Antibody Fv replacements against an IDEAL domain-containing protein

A phenylalanine stood out near the end of one target helix, with an isoleucine beside it and a short turn just beyond. The target was an IDEAL domain-containing protein from Bacillaceae, and the binder was an antibody Fv. All structures and outcomes here were computed, and none was measured.

Target sequence: MENVKNHYKSLLLDYQEASRVFIETGRMSLLAYALERLEQFERKFIEAYSLEELLELQLELFPDGTLTTSEVI

Starting design: VH: EVQLVQSGAEVKKPGESLKISCKGSGYNFGRSFTAWVRQMPGKGLEWMGMIDQFNSNTRYSPSFQGQVTISADKSITTAYLQWSSLKASDTAMYYCARITVATGGAMDYWGQGTLVTVSS VL: DIVMTQTPLSSPVTLGQPASISCRSSQSLVDEDGNIYLSWLQQRPGQPPRLLIYKGSNRFSGVPDRFSGSGAGTDFTLKISRVEAEDVGVYYCMQNLQAPRTFGGGTKVEIK

Backbone model:
């Protein structure tokens, strides 16, 4: 569980950095990679646990809400 | 289905403030970007700027930097375009559009537009 | 800023005949990996724009196959193989390689 939390946190931070690069430069490659890995993890997590548990994990890792999902995938 | 629904038409006077909205639905708002586009009467399209709804980072066109504020509220899946002091030259149609990775950053779905009229 | 130049400004076309719209950028819109940062939009009279083509040549969902995009580097073309009445409107190219994102001046397609 702690290993899963640390992995998810790293995927979210990778996505955040890739998004910064995209908004500043327009370059998509980092963002496409980061998003693919993040969504793959989230699909597997939802299958193993639930959407509600994923949303709780997002808020646990980033309690200011900066990385929360606003729509169900 | 993906939808962007904008707030209604506005009639304002110079110097007044205004905040117009763009509510997205049917997609992951927090993993998307919203761009704002101006179309002056009878004219072409002008990119005003965009917001990364994941982290609220913004990028403005130099022509609009300091003239408007782009923001978003993820909890209600809504992006905003805001003026602190409107000018008559702000009279235009304003569109929001979604930007995603899947399209390589293209503007794939558009709001219906908000007509803003500023007259003395 | 990347300048986007469209020609022609107006394209009157007979129904059922082809139309071709050119877009030129002031610098390459293709990166080292071959990614193309060019899209085409259609704006019908009284309507918001809609996406037709992204990444230079990919048709967006629901776009008829009579629309095609081509080109590389700085020169891009949108073609309509057989113009229909519903194709009347203004067409814009747009670059999303860098900020500020910029549009071409538009090409009006109309039936003559």
């Amino acid at each position: 569980m702690e290993n899963v939390k640390n992995h998810y946190k790293s995927l979210l931070l990778d996505y955040q950095e890739a998004s910064r690069v995209f908004i500043e430069t327009g370059r998509m490659s980092l963002l496409a990679y980061a998003l693919e890995r993040l969504e793959q993890f989230e699909r597997k997590f939802i299958e193993a646990y639930s959407l509600e548990e994923l949303l709780e994990l997002q808020l646990e890792l980033f309690p200011d809400g900066t990385l929360t999902t606003s729509e169900v995938i | 289905e993906v939808q962007l629904v904008q707030s209604g038409a506005e009639v304002k006077k110079p110097g007044e403030s205004l905040k117009i909205s763009c509510k997205g639905s049917g997609y992951n708002f927090g993993r998307s970007f919203t761009a704002w586009v101006r179309q002056m009467p009878g004219k072409g399209l002008e990119w005003m700027g965009m917001i990364d709804q994941f982290n609220s980072n913004t990028r403005y066109s130099p022509s609009f930097q300091g003239q408007v504020t782009i923001s978003a509220d993820k909890s209600i899946t809504t992006a905003y375009l805001q003026w602190s002091s409107l000018k008559a030259s702000d009279t235009a149609m304003y569109y929001c559009a979604r930007i995603t990775v899947a399209t390589g950053g293209a503007m794939d779905y558009w709001g219906q537009g908000t007509l803003v009229t500023v007259s003395s | 800023d990347i300048v986007m130049t469209q020609t022609p400004l107006s394209s009157p076309v007979t129904l059922g005949q082809p139309a071709s719209i050119s877009c030129r950028s002031s610098q390459s819109l293709v990166d080292e990996d071959g990614n193309i940062y060019l899209s085409w939009l259609q704006q019908r009279p009284g309507q918001p724009p809609r996406l037709l083509i992204y990444k230079g040549s990919n048709r967006f969902s629901g776009v008829p196959d009579r629309f095609s995009g081509s080109g590389a580097g700085t020169d891009f073309t949108l073609k309509i193989s057989r113009v229909e009445a519903e194709d009347v409107g203004v067409y814009y190219c747009m670059q999303n390689l860098q900020a500020p994102r910029t549009f071409g001046g538009g090409t009006k397609v109309e039936i003559k």

HC and LC mark the binder's heavy and light chains, each numbered sequentially. Every trial began from the best design so far, called the reference.

Trial 1 put isoleucine in place of HC Phe33 (CDR-H1), valine in place of LC Tyr37 (CDR-L1) and lysine in place of LC Arg101 (CDR-L3). Relative to the reference, this was predicted to be neutral, and it was not kept. Isoleucine retained target Phe22 but lost Leu31, and valine lost target Met28. A hydrogen bond from lysine to the target Gly26 backbone and a salt bridge from LC Glu32 to target Arg27 may have compensated.

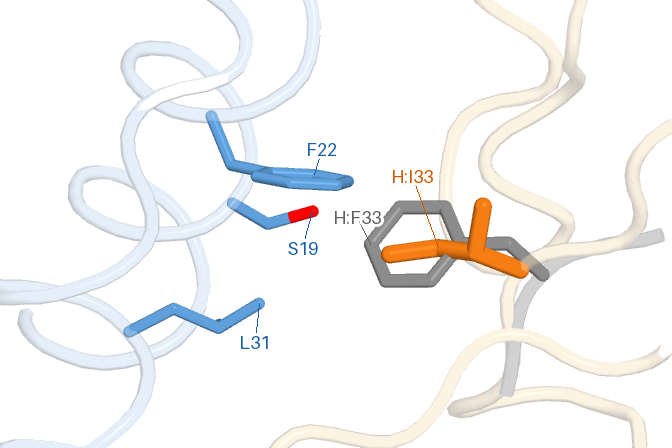
Isoleucine (orange) in place of HC Phe33 (gray), with target Ser19, Phe22 and Leu31 in blue. Only one of the repeated predictions is pictured each time, with dashes for its possible hydrogen bonds; the discussion ignores those that don't recur across predictions.

Trial 2 put glutamate in place of HC Gly30 (CDR-H1), tyrosine in place of HC Phe33 and histidine in place of HC Asp52 (CDR-H2). With these present, predicted binding was weaker than for the reference. Glutamate reached target Thr68, tyrosine hydrogen-bonded to target Ser19, and histidine bonded to target Tyr15 and Ser19. These richer contacts did not explain the decline.

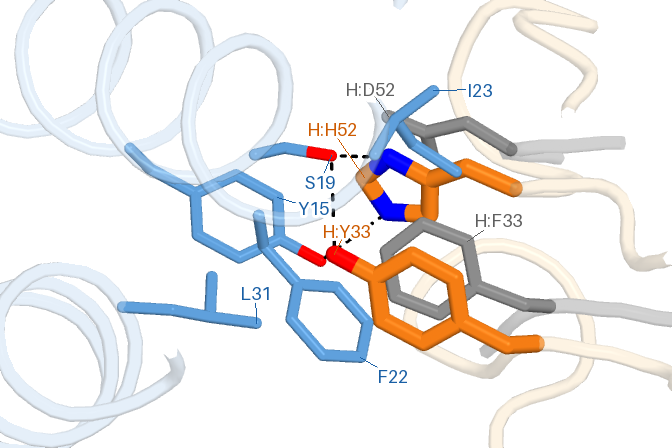
Tyrosine at HC 33 and histidine at HC 52, with target Tyr15, Ser19 and Phe22.

Trial 3, with leucine in place of HC Tyr27 (CDR-H1) and serine in place of HC Gly105 (CDR-H3), gave a comparable predicted hit, so the reference stayed. Leucine only grazed target Val72. Serine settled against target Phe22 and Met28, which glycine had merely brushed, without evident net benefit.

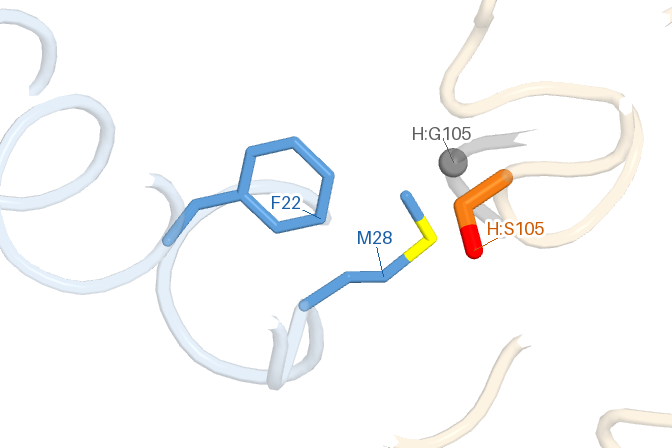
Serine in place of HC Gly105, with target Phe22 and Met28.

Trial 4 introduced phenylalanine in place of HC Gly26 (CDR-H1), leucine in place of HC Gly30 and aspartate in place of HC Gly105. Predicted affinity fell sharply. The complex could not be modelled reliably, leaving no contacts to interpret. A charge beside hydrophobic target Phe22 and Met28, or lost glycine flexibility, may have contributed.

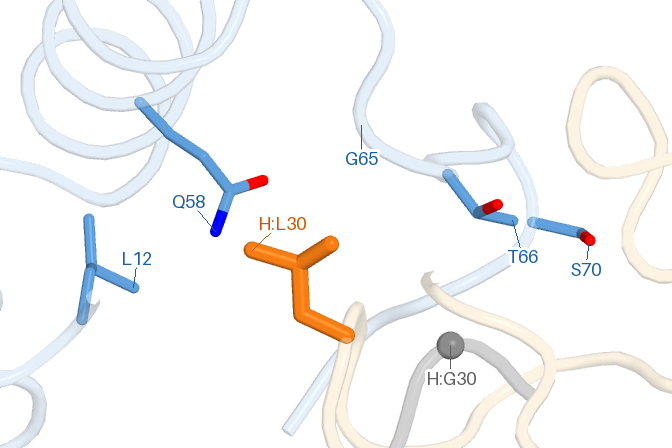
Leucine in place of HC Gly30, with target Gly65, Thr66 and Ser70.

Trial 5 put phenylalanine in place of LC Leu97 and glutamate in place of LC Gln98, both in CDR-L3. With this pair included, the binder was expected to outbind the reference, and it took over that role. The old residues had only skimmed the target's turn. Glutamate still did, but phenylalanine lay against target Arg27, and LC Ala99 gained a backbone hydrogen bond with target Thr25. Aromatic rings suit arginine's flat, charged end, although neither replacement was tested alone.

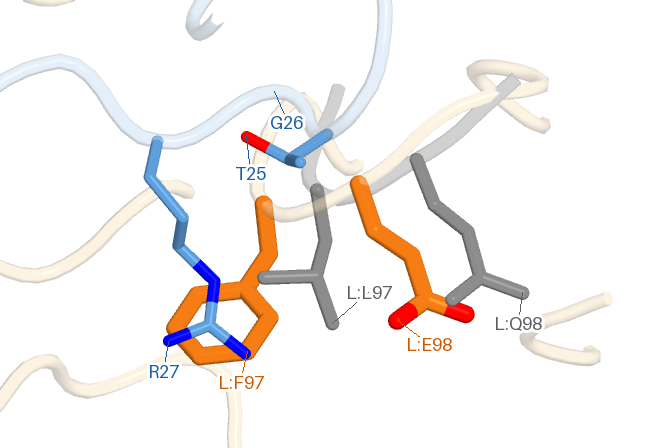
Phenylalanine at LC 97 and glutamate at LC 98, with target Thr25, Gly26 and Arg27.

In trial 6, threonine in place of HC Gly104 (CDR-H3) and leucine in place of LC Asp33 (CDR-L1) were together computed to be neutral and were left behind. Before and after, HC 104 hardly reached target Met28 and LC 33 had no lasting contact.

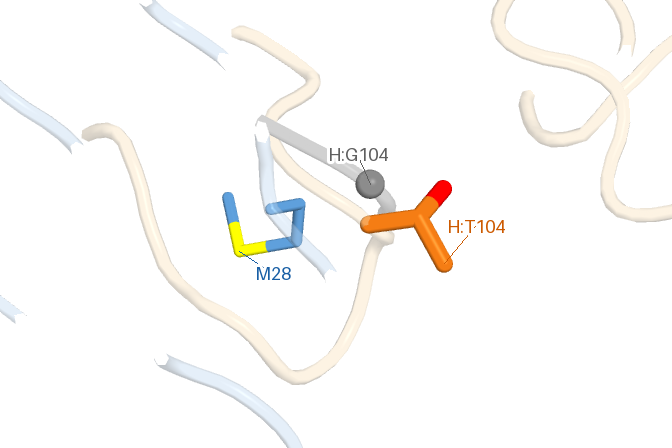
Threonine in place of HC Gly104, with target Met28.

In trial 7, with asparagine in place of LC Ala99 (CDR-L3), predicted binding was stronger, and this design became the reference. Asparagine kept alanine's backbone bond to target Thr25, added a hydrogen bond to the target Ile23 backbone, and nestled against target Thr25 and Gly26. This lone replacement earned the credit, probably because its short amide suited the exposed backbone at the helix end.

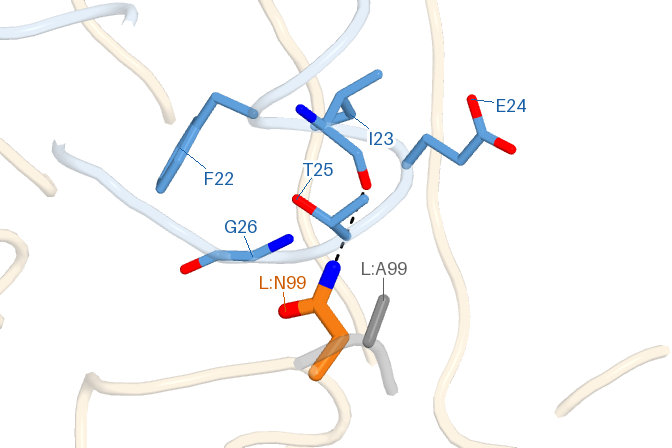
Asparagine in place of LC Ala99, with target Ile23, Thr25 and Gly26.

Trial 8 combined leucine in place of HC Phe33, aspartate in place of HC Gly104 and threonine in place of LC Glu98, giving a much weaker predicted hit. Leucine held target Phe22 but lost Ile23 and Leu31. LC Glu98 had by then formed a salt bridge with target Arg27, which threonine exchanged for a bond to the target Thr25 backbone. HC Phe54 and LC Asn99 also lost some packing, so the cause could not be singled out.

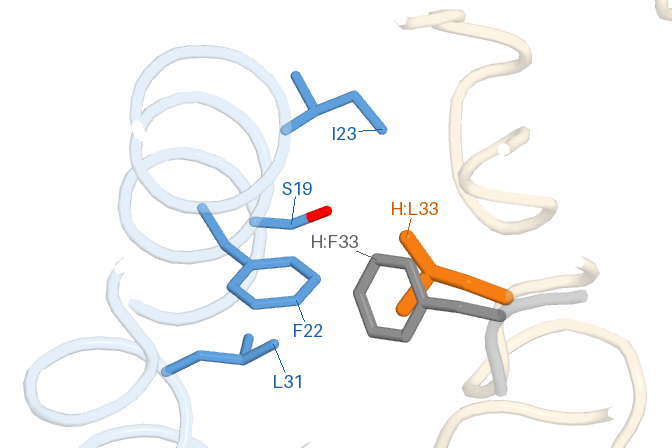
Leucine in place of HC Phe33, with target Phe22, Ile23 and Leu31.

Trial 9 introduced only leucine in place of HC Arg31 (CDR-H1), and modelled affinity fell. Arginine had rested on target Leu38 and formed a salt bridge with target Glu42, whereas leucine touched target Leu67. That hydrophobic contact apparently could not repay the lost charge pair and packing.

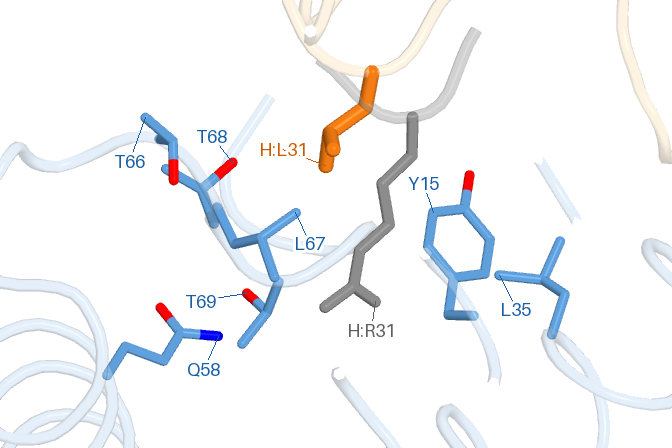
Leucine in place of HC Arg31, with target Tyr15, Leu35 and Leu67.

Trial 10 put leucine in place of both HC Phe33 and LC Tyr37. With these included, the binder was expected to underperform the reference by a wide margin. HC 33 lost target Leu31, LC 37 lost target Met28, and the salt bridge to target Arg27 passed from LC Glu98 to LC Glu32. Thinner hydrophobic coverage was at most a partial explanation, since trial 1 had tolerated similar losses.

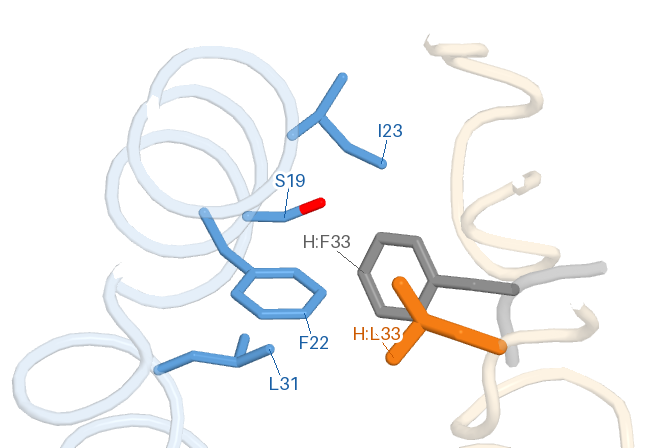
Leucine in place of HC Phe33, with target Ser19, Phe22, Ile23 and Leu31.

Trial 11 put leucine in place of HC Gly30, asparagine in place of HC Asp52 and alanine in place of HC Phe54 (CDR-H2). The set was predicted to benefit binding and entered the reference. Leucine made only glancing contacts, asparagine kept target Ile23 but lost the Ser19 hydrogen bond, and alanine gave up packing against target Tyr15, Gln16 and Leu67. HC Ile99 gained contact with target Phe22, but overall the contacts explained the improvement poorly.

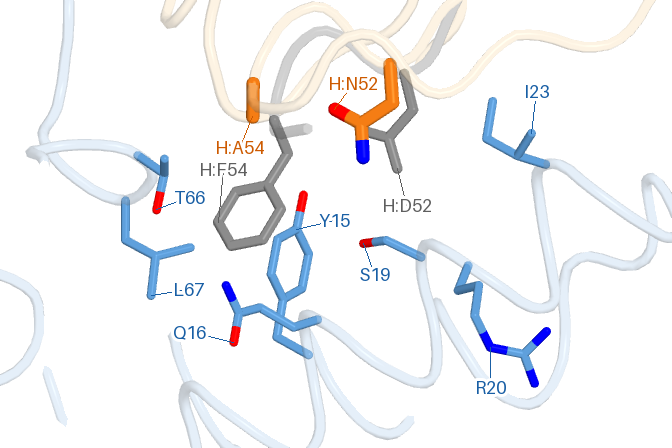
Alanine at HC 54 and asparagine at HC 52, with target Tyr15, Ser19, Ile23 and Leu67.

Trial 12 put tyrosine in place of both HC Arg59 (CDR-H2) and LC Phe97, and lysine in place of LC Arg101. Computed binding was about the same, so the reference stood. The tyrosines preserved packing against target Ile23 and Arg27, respectively. Lysine kept the bond to the target Gly26 backbone but lost arginine's packing there and on Phe22.

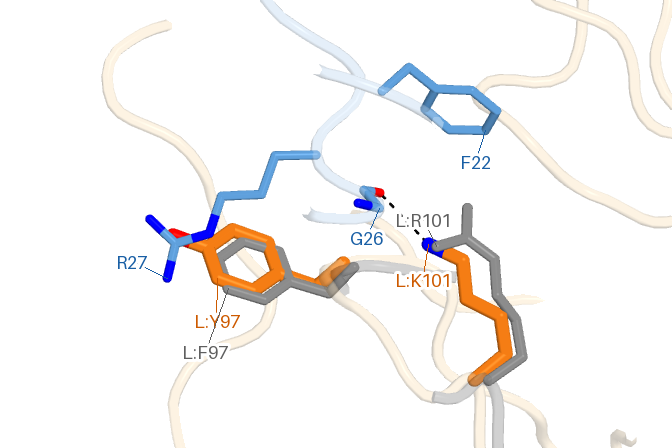
Lysine at LC 101 and tyrosine at LC 97, with target Phe22, Gly26 and Arg27.

Trial 13, with aspartate in place of HC Asn52 and glutamine in place of LC Glu98, gave a comparable predicted hit and was not carried forward. Aspartate recovered the bond to target Ser19, while glutamine traded the salt bridge with target Arg27 for a hydrogen bond. Both restored starting residues, hinting that the gains in trials 5 and 11 arose at other positions, though opposing effects could have cancelled.

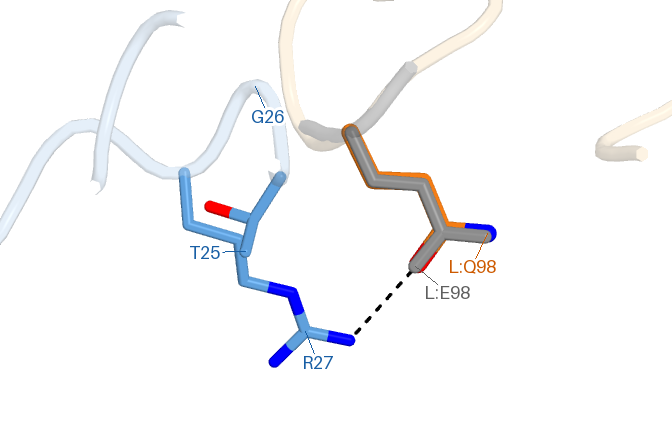
Glutamine in place of LC Glu98, with target Thr25, Gly26 and Arg27.

Trial 14 introduced leucine in place of HC Phe33 and glutamate in place of both LC Tyr37 and LC Arg101. Predicted affinity dropped steeply. Leucine again missed target Leu31, and neither glutamate engaged steadily, ending those positions' contacts with target Met28, Phe22 and Gly26. Carboxylates probably suited this patch badly, as they pack poorly on hydrophobic groups and cannot donate hydrogen bonds.

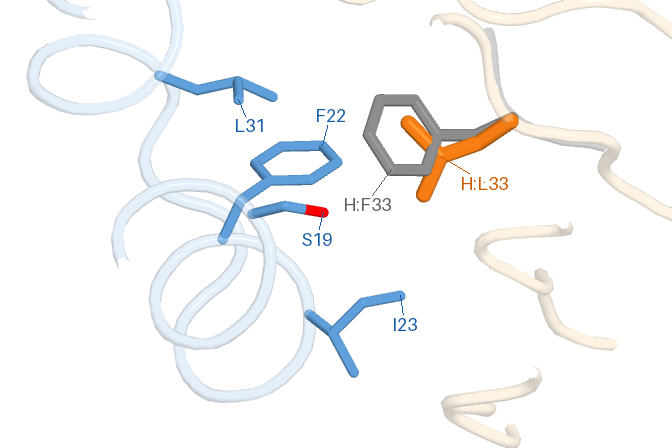
Leucine in place of HC Phe33, shown with target Phe22, Ile23 and Leu31.

Trial 15 put serine in place of LC Tyr37 and histidine in place of LC Phe97. With both included, the binder was expected to track the reference closely and did not displace it. Serine lost target Met28, while histidine kept the packing against target Arg27 and added a hydrogen bond to it. That bond and a new salt bridge from LC Glu32 to the same arginine may have offset the loss.

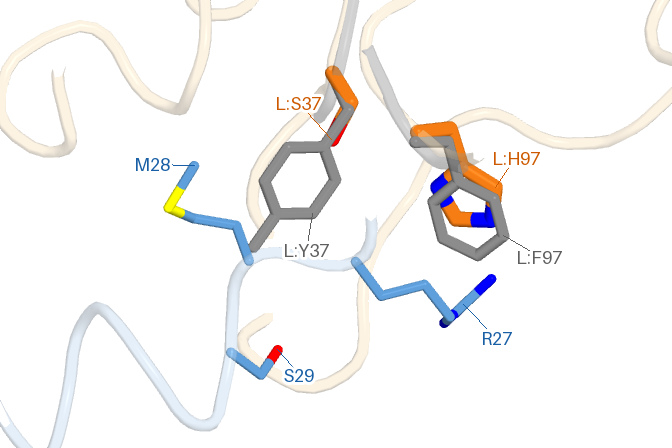
Histidine at LC 97 and serine at LC 37, with target Arg27, Met28 and Ser29.

In trial 16, asparagine in place of LC Asp33 was predicted to be neutral and was not retained. Aspartate had no stable contact and asparagine only brushed target Ser29, consistent with a peripheral position.

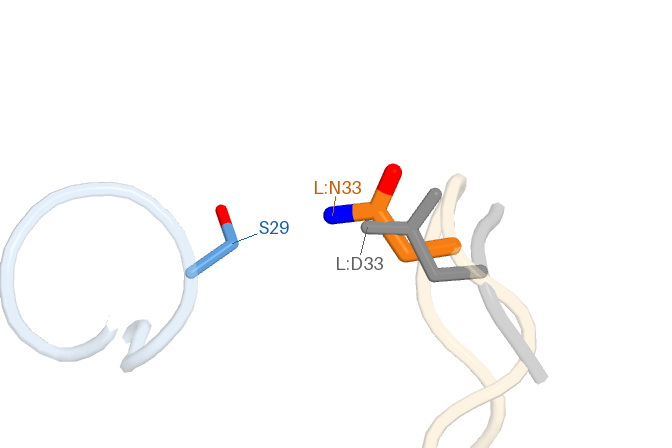
Asparagine in place of LC Asp33, with target Ser29.

The best design overall came from trial 11 and carried HC Leu30, Asn52 and Ala54 with LC Phe97, Glu98 and Asn99. It was predicted to bind far better than the start, with a confidently modelled interface.

Final design: VH: EVQLVQSGAEVKKPGESLKISCKGSGYNFLRSFTAWVRQMPGKGLEWMGMINQANSNTRYSPSFQGQVTISADKSITTAYLQWSSLKASDTAMYYCARITVATGGAMDYWGQGTLVTVSS VL: DIVMTQTPLSSPVTLGQPASISCRSSQSLVDEDGNIYLSWLQQRPGQPPRLLIYKGSNRFSGVPDRFSGSGAGTDFTLKISRVEAEDVGVYYCMQNFENPRTFGGGTKVEIK

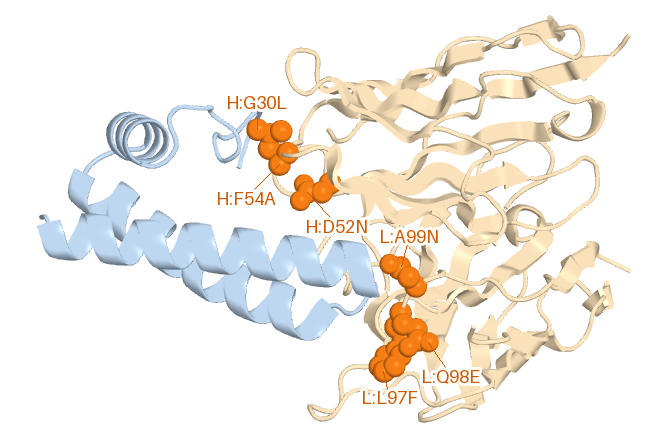
The final complex, with the target pale blue, the binder pale orange and side chains that differ from the start as orange spheres.

The predictions favored a binder that covered the target's hydrophobic patch and gripped the adjoining turn. HC Phe33, Met50 and Ile99 met target Phe22, while HC Val101 covered target Met28, Leu31, Ala32 and Leu35. At the turn, they favored asparagine at LC 99, a ring at LC 97 and glutamate or glutamine at LC 98 facing target Arg27, and a positive hydrogen-bond donor at LC 101. Opposite target Glu42, they preferred arginine to leucine at HC 31.

They disfavored combinations with leucine or tyrosine at HC 33, or acidic residues at HC 104, HC 105 or LC 101, though none of these was tested alone. The clearest single-position evidence supported installing LC Asn99 and keeping HC Arg31.